The target is a GrpB family protein from Hyphomicrobiales.

Target sequence: MKDEPAFNLVDTQDASLRAERLFNEVRLLVAAAVPIADIRHIGATAVPGCLTKGDLDIVVRVLADKFEQADQALSLLFPRNFGSIRTSTFSAFEDSAKAPHLGVQLVAIDGPHDFFHQFAEALKMSPELLQAYNELKMEFAGRDKTTYRRAKDAFIEKALAGYCRRK

Starting nanobody, numbered sequentially along its chain: QVQLQESGGGLVQPGGSLRLSCAASGSISKLYLVGWYRQAPGKQREQVATIESDGDTNYADSVKGRFTISRDNAKNTVYLQMNSLKPEDTAVYYCNAKDSRYQPDGDISWGQGTQVTVSS

Predicted complex (target, then binder):
Amino acid sequence: MKDEPAFNLVDTQDASLRAERLFNEVRLLVAAAVPIADIRHIGATAVPGCLTKGDLDIVVRVLADKFEQADQALSLLFPRNFGSIRTSTFSAFEDSAKAPHLGVQLVAIDGPHDFFHQFAEALKMSPELLQAYNELKMEFAGRDKTTYRRAKDAFIEKALAGYCRRK
Amino acid sequence: QVQLQESGGGLVQPGGSLRLSCAASGSISKLYLVGWYRQAPGKQREQVATIESDGDTNYADSVKGRFTISRDNAKNTVYLQMNSLKPEDTAVYYCNAKDSRYQPDGDISWGQGTQVTVSS
């Protein structure tokens, strides 16, 4: 289970460089195991200027009819994240032995959880949205993690609704 | 914070049935997902069945066709109907609620668990 913050404000440039280095290694490993996947760096370390605790998050997007096959393949590479949900269209993996910490989200394309890449893109396309997201993180620095999670969830919902309206 | 209480466990013979209940101290209509999980001795806790706020359900392969999850919003209760029980189903069963649609590892709480034993 990933708890965010109380987060440490880390040098975002250094965090992004370490995450990108690991992403390049992991992408090759995942592509070999799931050749048809759309593999993307997501989360705060994928967005220039986004405050982060430094984790690497990856989404692996596959067609719905390939989901179970991909899930089995990824389970051989990474431990499952048993703190996360697992459905016919979403599963999660993590590896705390990696530096930075690795999170991997497997999603069915067009499924209910196929939003991680959209949120990352929304933040990249709107300096105002990114500023608001960073302000949210700073507001909750050192505060109760449950309250932060609910505020973050509401923020993401609004950001995705705005992104979809503009498309 | 919503509190969850499981009940309905017990001892049954192989092929038998049980119905587990997960009663919530608050409204479950606002929760994005409620699920049943189980943990057998020496094993990791695993997801058994989930039900979303819109009624969509999901099941582990090992229980599909035998278990049915349902919800009663008026009673703030989620049920797990377990049919055709096997010794492999022996475990402590827990319910859990997820309140974060966009952070799949966000949760409100776990219940205390209810023991299901399928003796052969």
């Amino acid at each position: 289970m990933k708890d965010e913050p109380a987060f440490n404000l880390v040098d975002t440039q250094d965090a992004s460089l370490r995450a990108e280095r690991l992403f390049n290694e992991v992408r090759l490993l995942v592509a070999a195991a799931v050749p048809i996947a759309d593999i993307r760096h997501i989360g705060a370390t994928a967005v220039p200027g986004c405050l982060t605790k430094g984790d690497l998050d990856i989404v692996v997007r596959v067609l719905a009819d390939k989901f179970e096959q991909a899930d089995q393949a990824l389970s051989l590479l990474f431990p499952r994240n048993f703190g996360s949900i697992r459905t016919s269209t979403f599963s999660a993996f993590e590896d705390s032995a990696k530096a930075p910490h690795l999170g991997v989200q497997l999603v069915a394309i067009d499924g209910p959880h196929d939003f991680f890449h959209q949120f990352a893109e929304a933040l990249k396309m709107s300096p105002e949205l990114l500023q608001a997201y960073n302000e949210l993180k700073m507001e909750f620095a050192g505060r109760d993690k449950t309250t932060y999670r609910r505020a973050k969830d509401a923020f993401i919902e609004k950001a995705l609704a705005g992104y979809c309206r503009r498309k | 914070q919503v509190q969850l209480q499981e009940s309905g466990g017990g001892l049954v013979q192989p092929g038998g049935s049980l119905r587990l209940s997960c009663a919530a101290s608050g409204s479950i209509s606002k929760l994005y997902l409620v699920g049943w999980y189980r943990q057998a001795p020496g094993k990791q806790r695993e997801q058994v069945a989930t039900i979303e706020s819109d009624g969509d359900t999901n099941y582990a392969d090992s229980v599909k066709g035998r278990f049915t999850i349902s919800r009663d919003n008026a009673k703030n209760t989620v049920y797990l109907q377990m049919n055709s029980l096997k010794p492999e189903d022996t475990a402590v069963y827990y319910c859990n609620a997820k309140d974060s649609r966009y952070q799949p590892d966000g949760d409100i709480s776990w219940g205390q668990g209810t023991q299901v034993t399928v003796s052969s």

No binding was measured, and every structure and outcome described here is a computed prediction.

## Position 58

The N58L variant is predicted to bind the target better and becomes the running best. In CDR2, asparagine only grazes target T87 and S88, whereas leucine rests against R86 and T87, probably because a nonpolar side chain suits their carbon atoms. Binder L33 and E52 also reach T87, and D56 gains a hydrogen bond to S88, although binder Q44 leaves target F82.

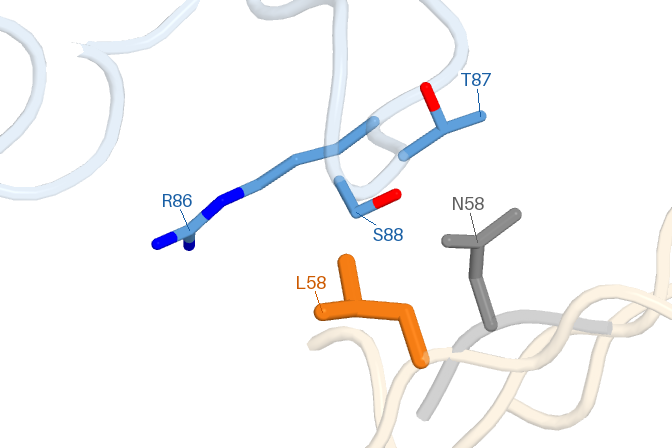
N58L beside target R86, T87 and S88, with the old side chain gray, the new one orange and target residues blue. In every panel, a dashed line is a polar contact in that particular model; the description keeps to bonds found in a majority of the models.

## Positions 101 and 104

R101V/P104S, in CDR3, is classed as affinity-neutral by prediction and is not retained. Valine loses arginine's hydrogen bond to the backbone of target P112 but adds contact with H113 and F115. The pose shifts, and serine meets target R149 instead of proline's partners I85, F90 and F116. New contacts may offset the losses.

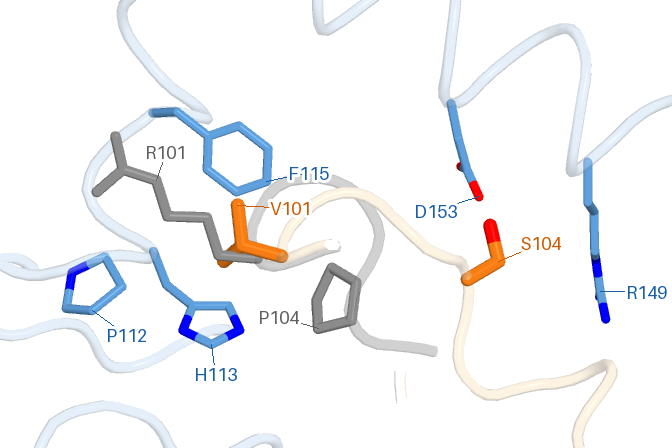
R101V/P104S near target P112, H113, F115, R149 and D153, with the old binder laid onto the new pose.

## Positions 32 and 52

For Y32M/E52T, the predicted effect on binding is neutral, and the running best stands. Methionine in CDR1 gives up tyrosine's hydrogen bond to target H113 but still touches it and adds I85. The shorter threonine in CDR2 scarcely reaches target T87.

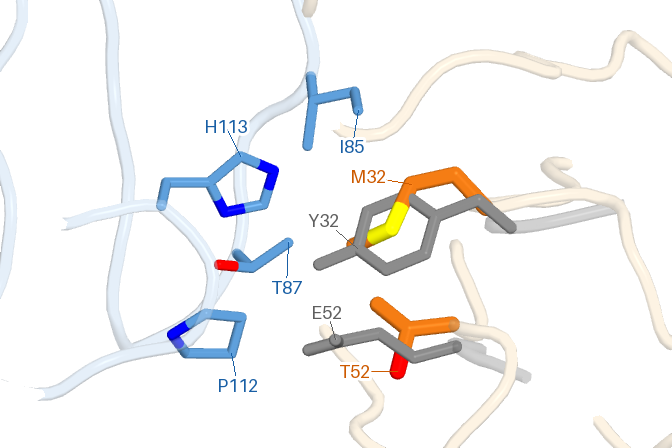
Y32M/E52T near target I85, T87, P112 and H113.

## Positions 101 and 102

The R101M/Y102V variant is expected to bind worse and is discarded. Binder Y102 lies across target F115, D153, I156, E157 and L160, a largely helical surface, and the smaller valine falls short of L160. Methionine loses the hydrogen bond to target P112, but so did valine without a net penalty, which points tentatively to position 102.

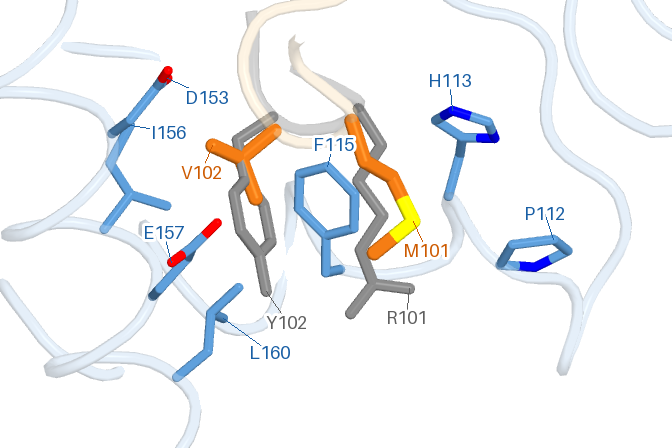
R101M/Y102V with target P112, H113, F115, D153, I156, E157 and L160.

## Positions 106 and 107

The prediction classes G106S/D107N, in CDR3, as affinity-neutral, so it is set aside. Serine replaces glycine's backbone hydrogen bond to target R149 with simple contact, and residue 107 remains peripheral, charged or not. Binder D105 gains hydrogen bonds to target N81 and S84, while binder L33 withdraws from I85 and T87.

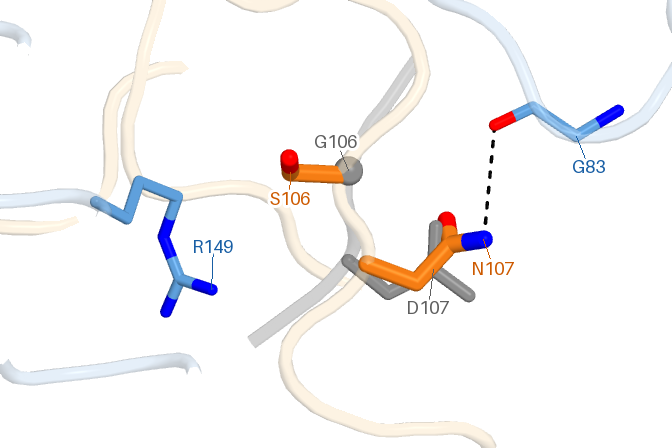
G106S/D107N near target G83 and R149.

## Positions 56 and 98

D56E/K98A receives a neutral call for predicted binding and is not carried forward. Glutamate in CDR2 loses aspartate's hydrogen bond to target S88, and alanine in CDR3 forfeits most of lysine's contact with target I85. Neither interaction appears essential here.

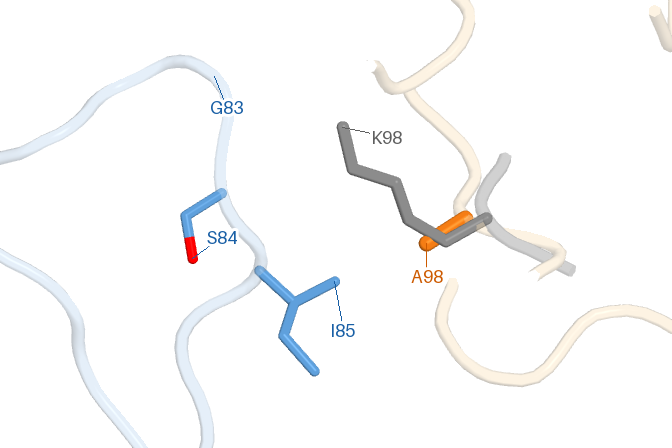
K98A beside target G83, S84 and I85.

## Positions 33 and 105

The L33Y/D105T variant is predicted to bind far better and becomes the running best. Tyrosine in CDR1 keeps leucine's contacts with target I85 and T87, extends to R86 and hydrogen-bonds to its backbone. Threonine in CDR3 stays against target S84 and adds F90, whose ring plausibly prefers a methyl group to a carboxylate. Binder E52 also replaces Y32 as the hydrogen-bond partner of target H113. The two mutations' contributions cannot be separated.

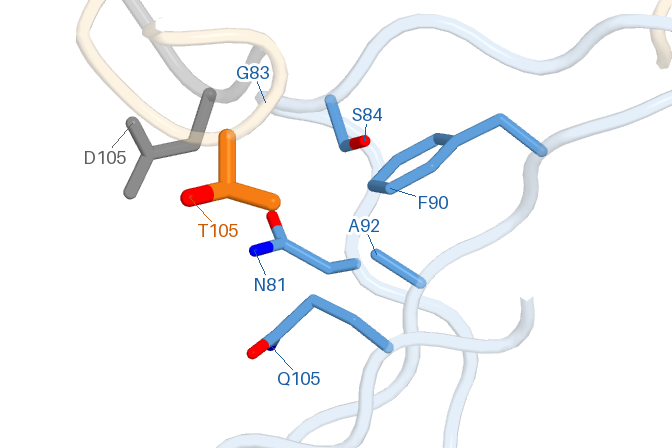
D105T among target N81, G83, S84, F90, A92 and Q105.

## Positions 100 and 107

S100T/D107E, in CDR3, is computed to be affinity-neutral, leaving the running best unchanged. Threonine keeps serine's contact with target R149 and adds D153. The salt bridge from binder residue 107 moves from target K145 to R149, suggesting that either basic neighbor can serve.

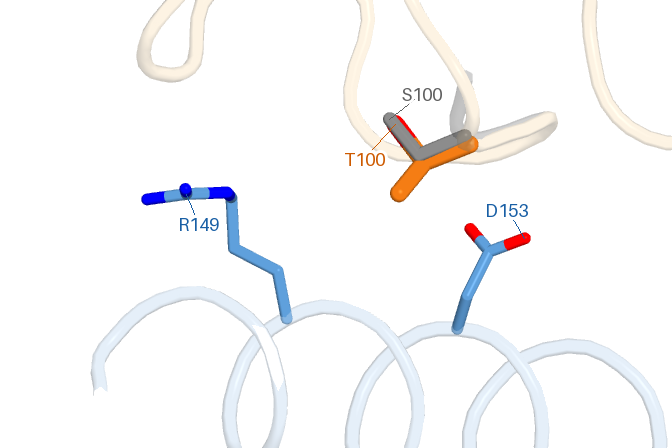
S100T beside target R149 and D153.

## Positions 33 and 52

The predicted effect of Y33W/E52N on binding is unfavorable, and the variant is dropped. Tryptophan preserves tyrosine's interactions with target I85 and R86 but loses T87. Asparagine also largely leaves T87 and lacks glutamate's hydrogen bond to target H113. Poorer coverage of this loop may be responsible, through either mutation.

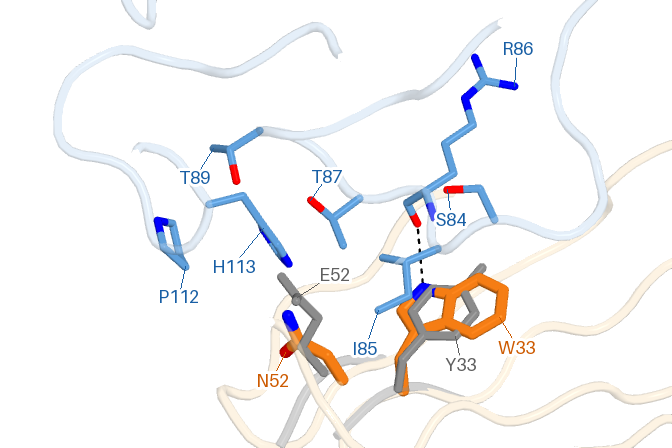
Y33W/E52N with target S84, I85, R86, T87, T89, P112 and H113.

## Positions 102 and 108

The Y102R/I108T variant is modelled as binding worse and is not kept. Arginine retains tyrosine's partners and adds a salt bridge to target E157, while threonine, in CDR3, exchanges isoleucine's nonpolar contact with target G83 for a hydrogen bond to its backbone. These contacts do not explain the decline, though burying a charge beside target F115, I156 and L160 could be costly.

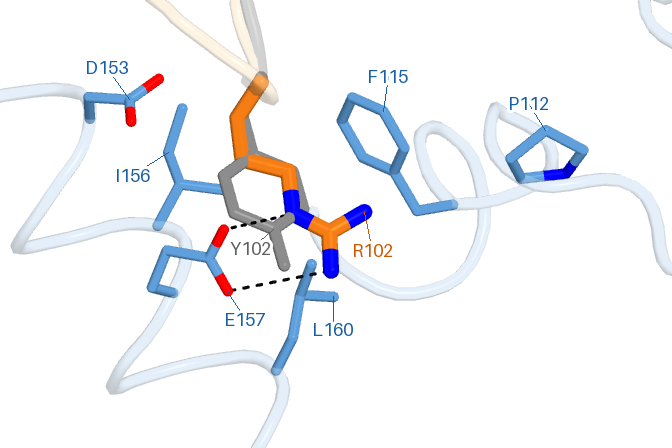
Y102R against target P112, F115, D153, I156, E157 and L160.

## Positions 100 and 107 again

S100G/D107P is classed as strongly affinity-reducing in the prediction and is discarded. Glycine loses serine's contact with target R149; proline touches R149 but cannot maintain aspartate's salt bridge to K145. The bridge from binder D99 to R149 also disappears, as does the hydrogen bond from binder Y33 to target R86. Since both substitutions alter backbone flexibility, a disturbed CDR3 is a plausible cause.

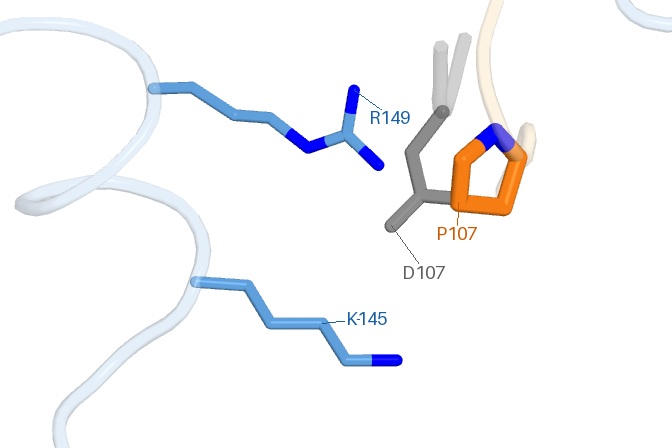
D107P near target K145 and R149.

## Positions 34 and 108

For V34M/I108L, the computed effect on binding is favorable, and it becomes the running best. Neither valine nor methionine at CDR1 position 34 consistently touches the target, and leucine meets target G83 as isoleucine did. Binder E52 gains a hydrogen bond to target T87, but the mutated residues' own contacts leave the improvement unexplained.

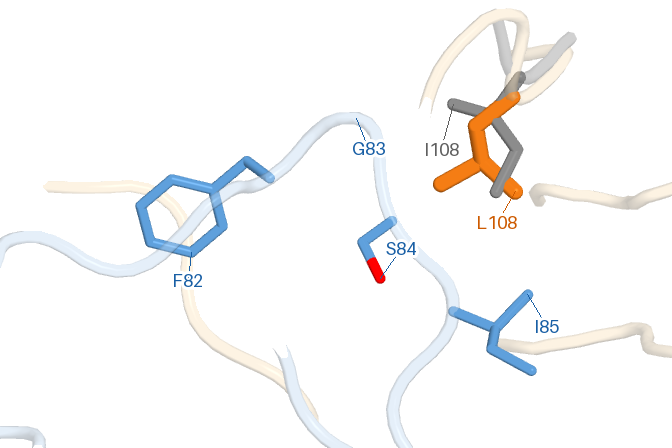
I108L beside target F82, G83, S84 and I85.

## Positions 102 and 103

The Y102L/Q103K variant is predicted to bind far worse and is set aside. Of tyrosine's broad footprint, leucine retains only target E157. Binder Q103 had hydrogen-bonded to target D153 and the R149 backbone while lying against R149 and K152; lysine instead brings a positive charge close to both basic residues. Lost coverage and repulsion probably combine, and binder S27 also loses its hold on target R150.

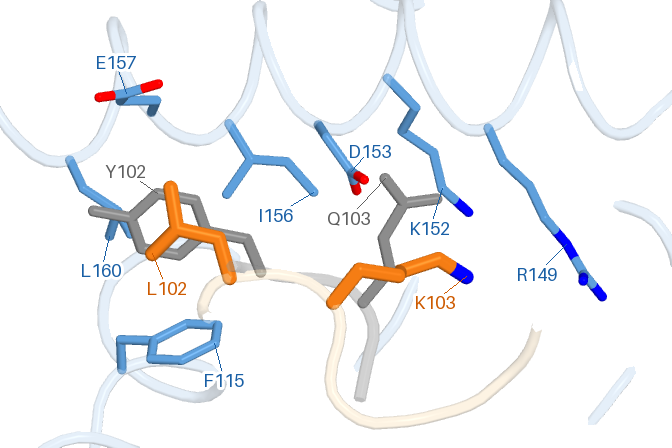
Y102L/Q103K with target F115, R149, K152, D153, I156, E157 and L160.

## Positions 27 and 101

The predicted class of S27Q/R101K is affinity-neutral, and the running best stands. Glutamine in CDR1 keeps the backbone hydrogen bond to target R150 but not the one from serine's side chain. Lysine likewise keeps a backbone bond to target D153 while losing arginine's bond to P112. Binder D99 no longer pairs with R150, apparently at little cost.

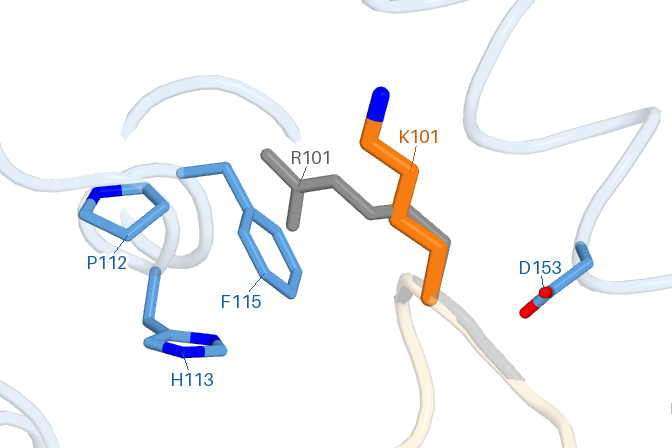
R101K near target P112, H113, F115 and D153.

## Positions 98 and 106

K98Y/G106P receives a strongly unfavorable call for predicted binding and is dropped. Tyrosine touches target I85 as lysine did. Proline, having no amide hydrogen, loses the backbone hydrogen bond that glycine now makes with target G83. Binder Y33 and framework Y37 also lose contact with target R86 and F82, respectively. Proline's rigidity or tyrosine's bulk may displace the binder along this loop.

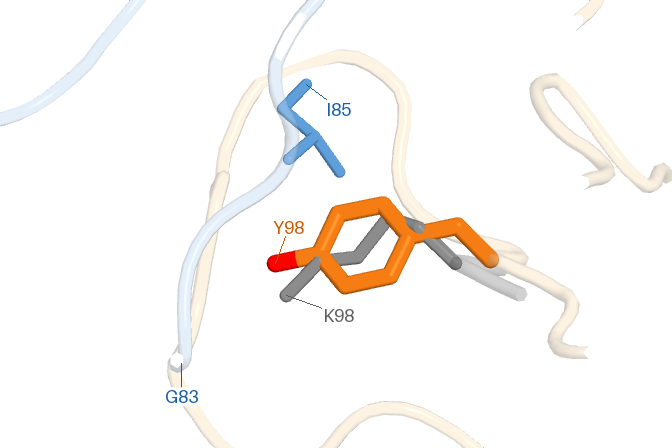
K98Y beside target G83 and I85.

## Position 102

The Y102F variant is expected to bind about as well as the running best, which is retained. Phenylalanine reproduces tyrosine's contacts with target F115, D153, I156, E157 and L160, including the backbone hydrogen bond to D153. This single mutation indicates that the hydroxyl is dispensable.

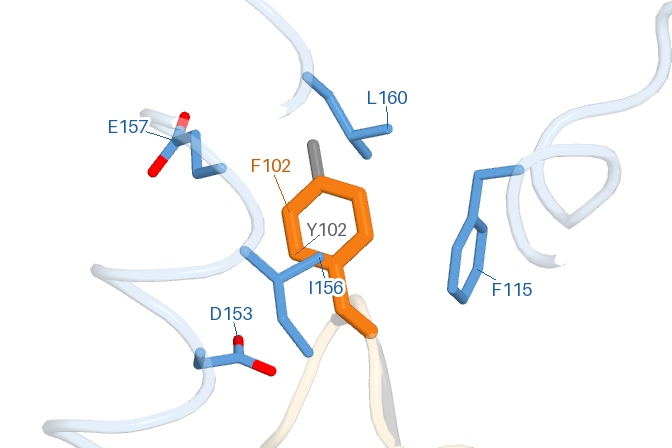
Y102F against target F115, D153, I156, E157 and L160.

## What the predictions favor

The best design overall carries L33Y/V34M/N58L/D105T/I108L and is predicted to bind far better than the starting nanobody, with a confidently modelled interface.

Final sequence: QVQLQESGGGLVQPGGSLRLSCAASGSISKLYYMGWYRQAPGKQREQVATIESDGDTLYADSVKGRFTISRDNAKNTVYLQMNSLKPEDTAVYYCNAKDSRYQPTGDLSWGQGTQVTVSS

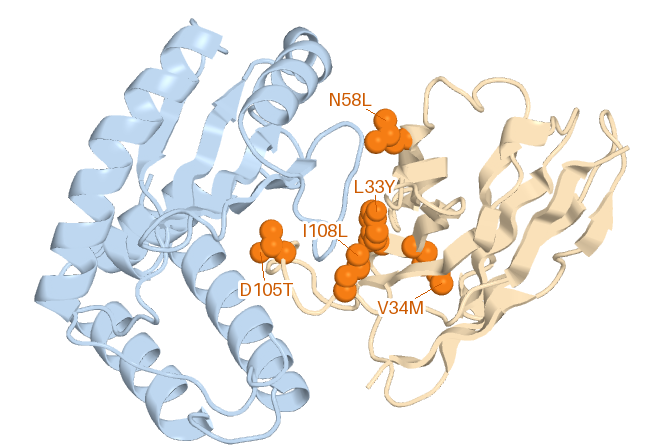
The final complex, with the target pale blue, the binder pale orange and side chains that differ from the start as orange spheres.

Along the target loop from G83 to S88, the predictions favor close coverage by uncharged side chains: leucine at binder position 58, tyrosine at 33 paired with threonine at 105, and leucine at 108 paired with methionine at 34. Only N58L is credited in isolation. Binder E52 and the P104 backbone add hydrogen bonds to this loop.

On the helical surface from target R149 to L160, the predictions favor an aromatic ring at binder position 102, neutral glutamine at 103 and an acidic residue at 107 near target K145 and R149. Binder positions 27, 32, 56 and 101 appear more tolerant.

The features to avoid, each seen only in paired mutations, are valine, leucine or arginine at binder position 102, lysine at 103, Y33W with E52N, and proline at 106 or 107, alongside K98Y and S100G respectively.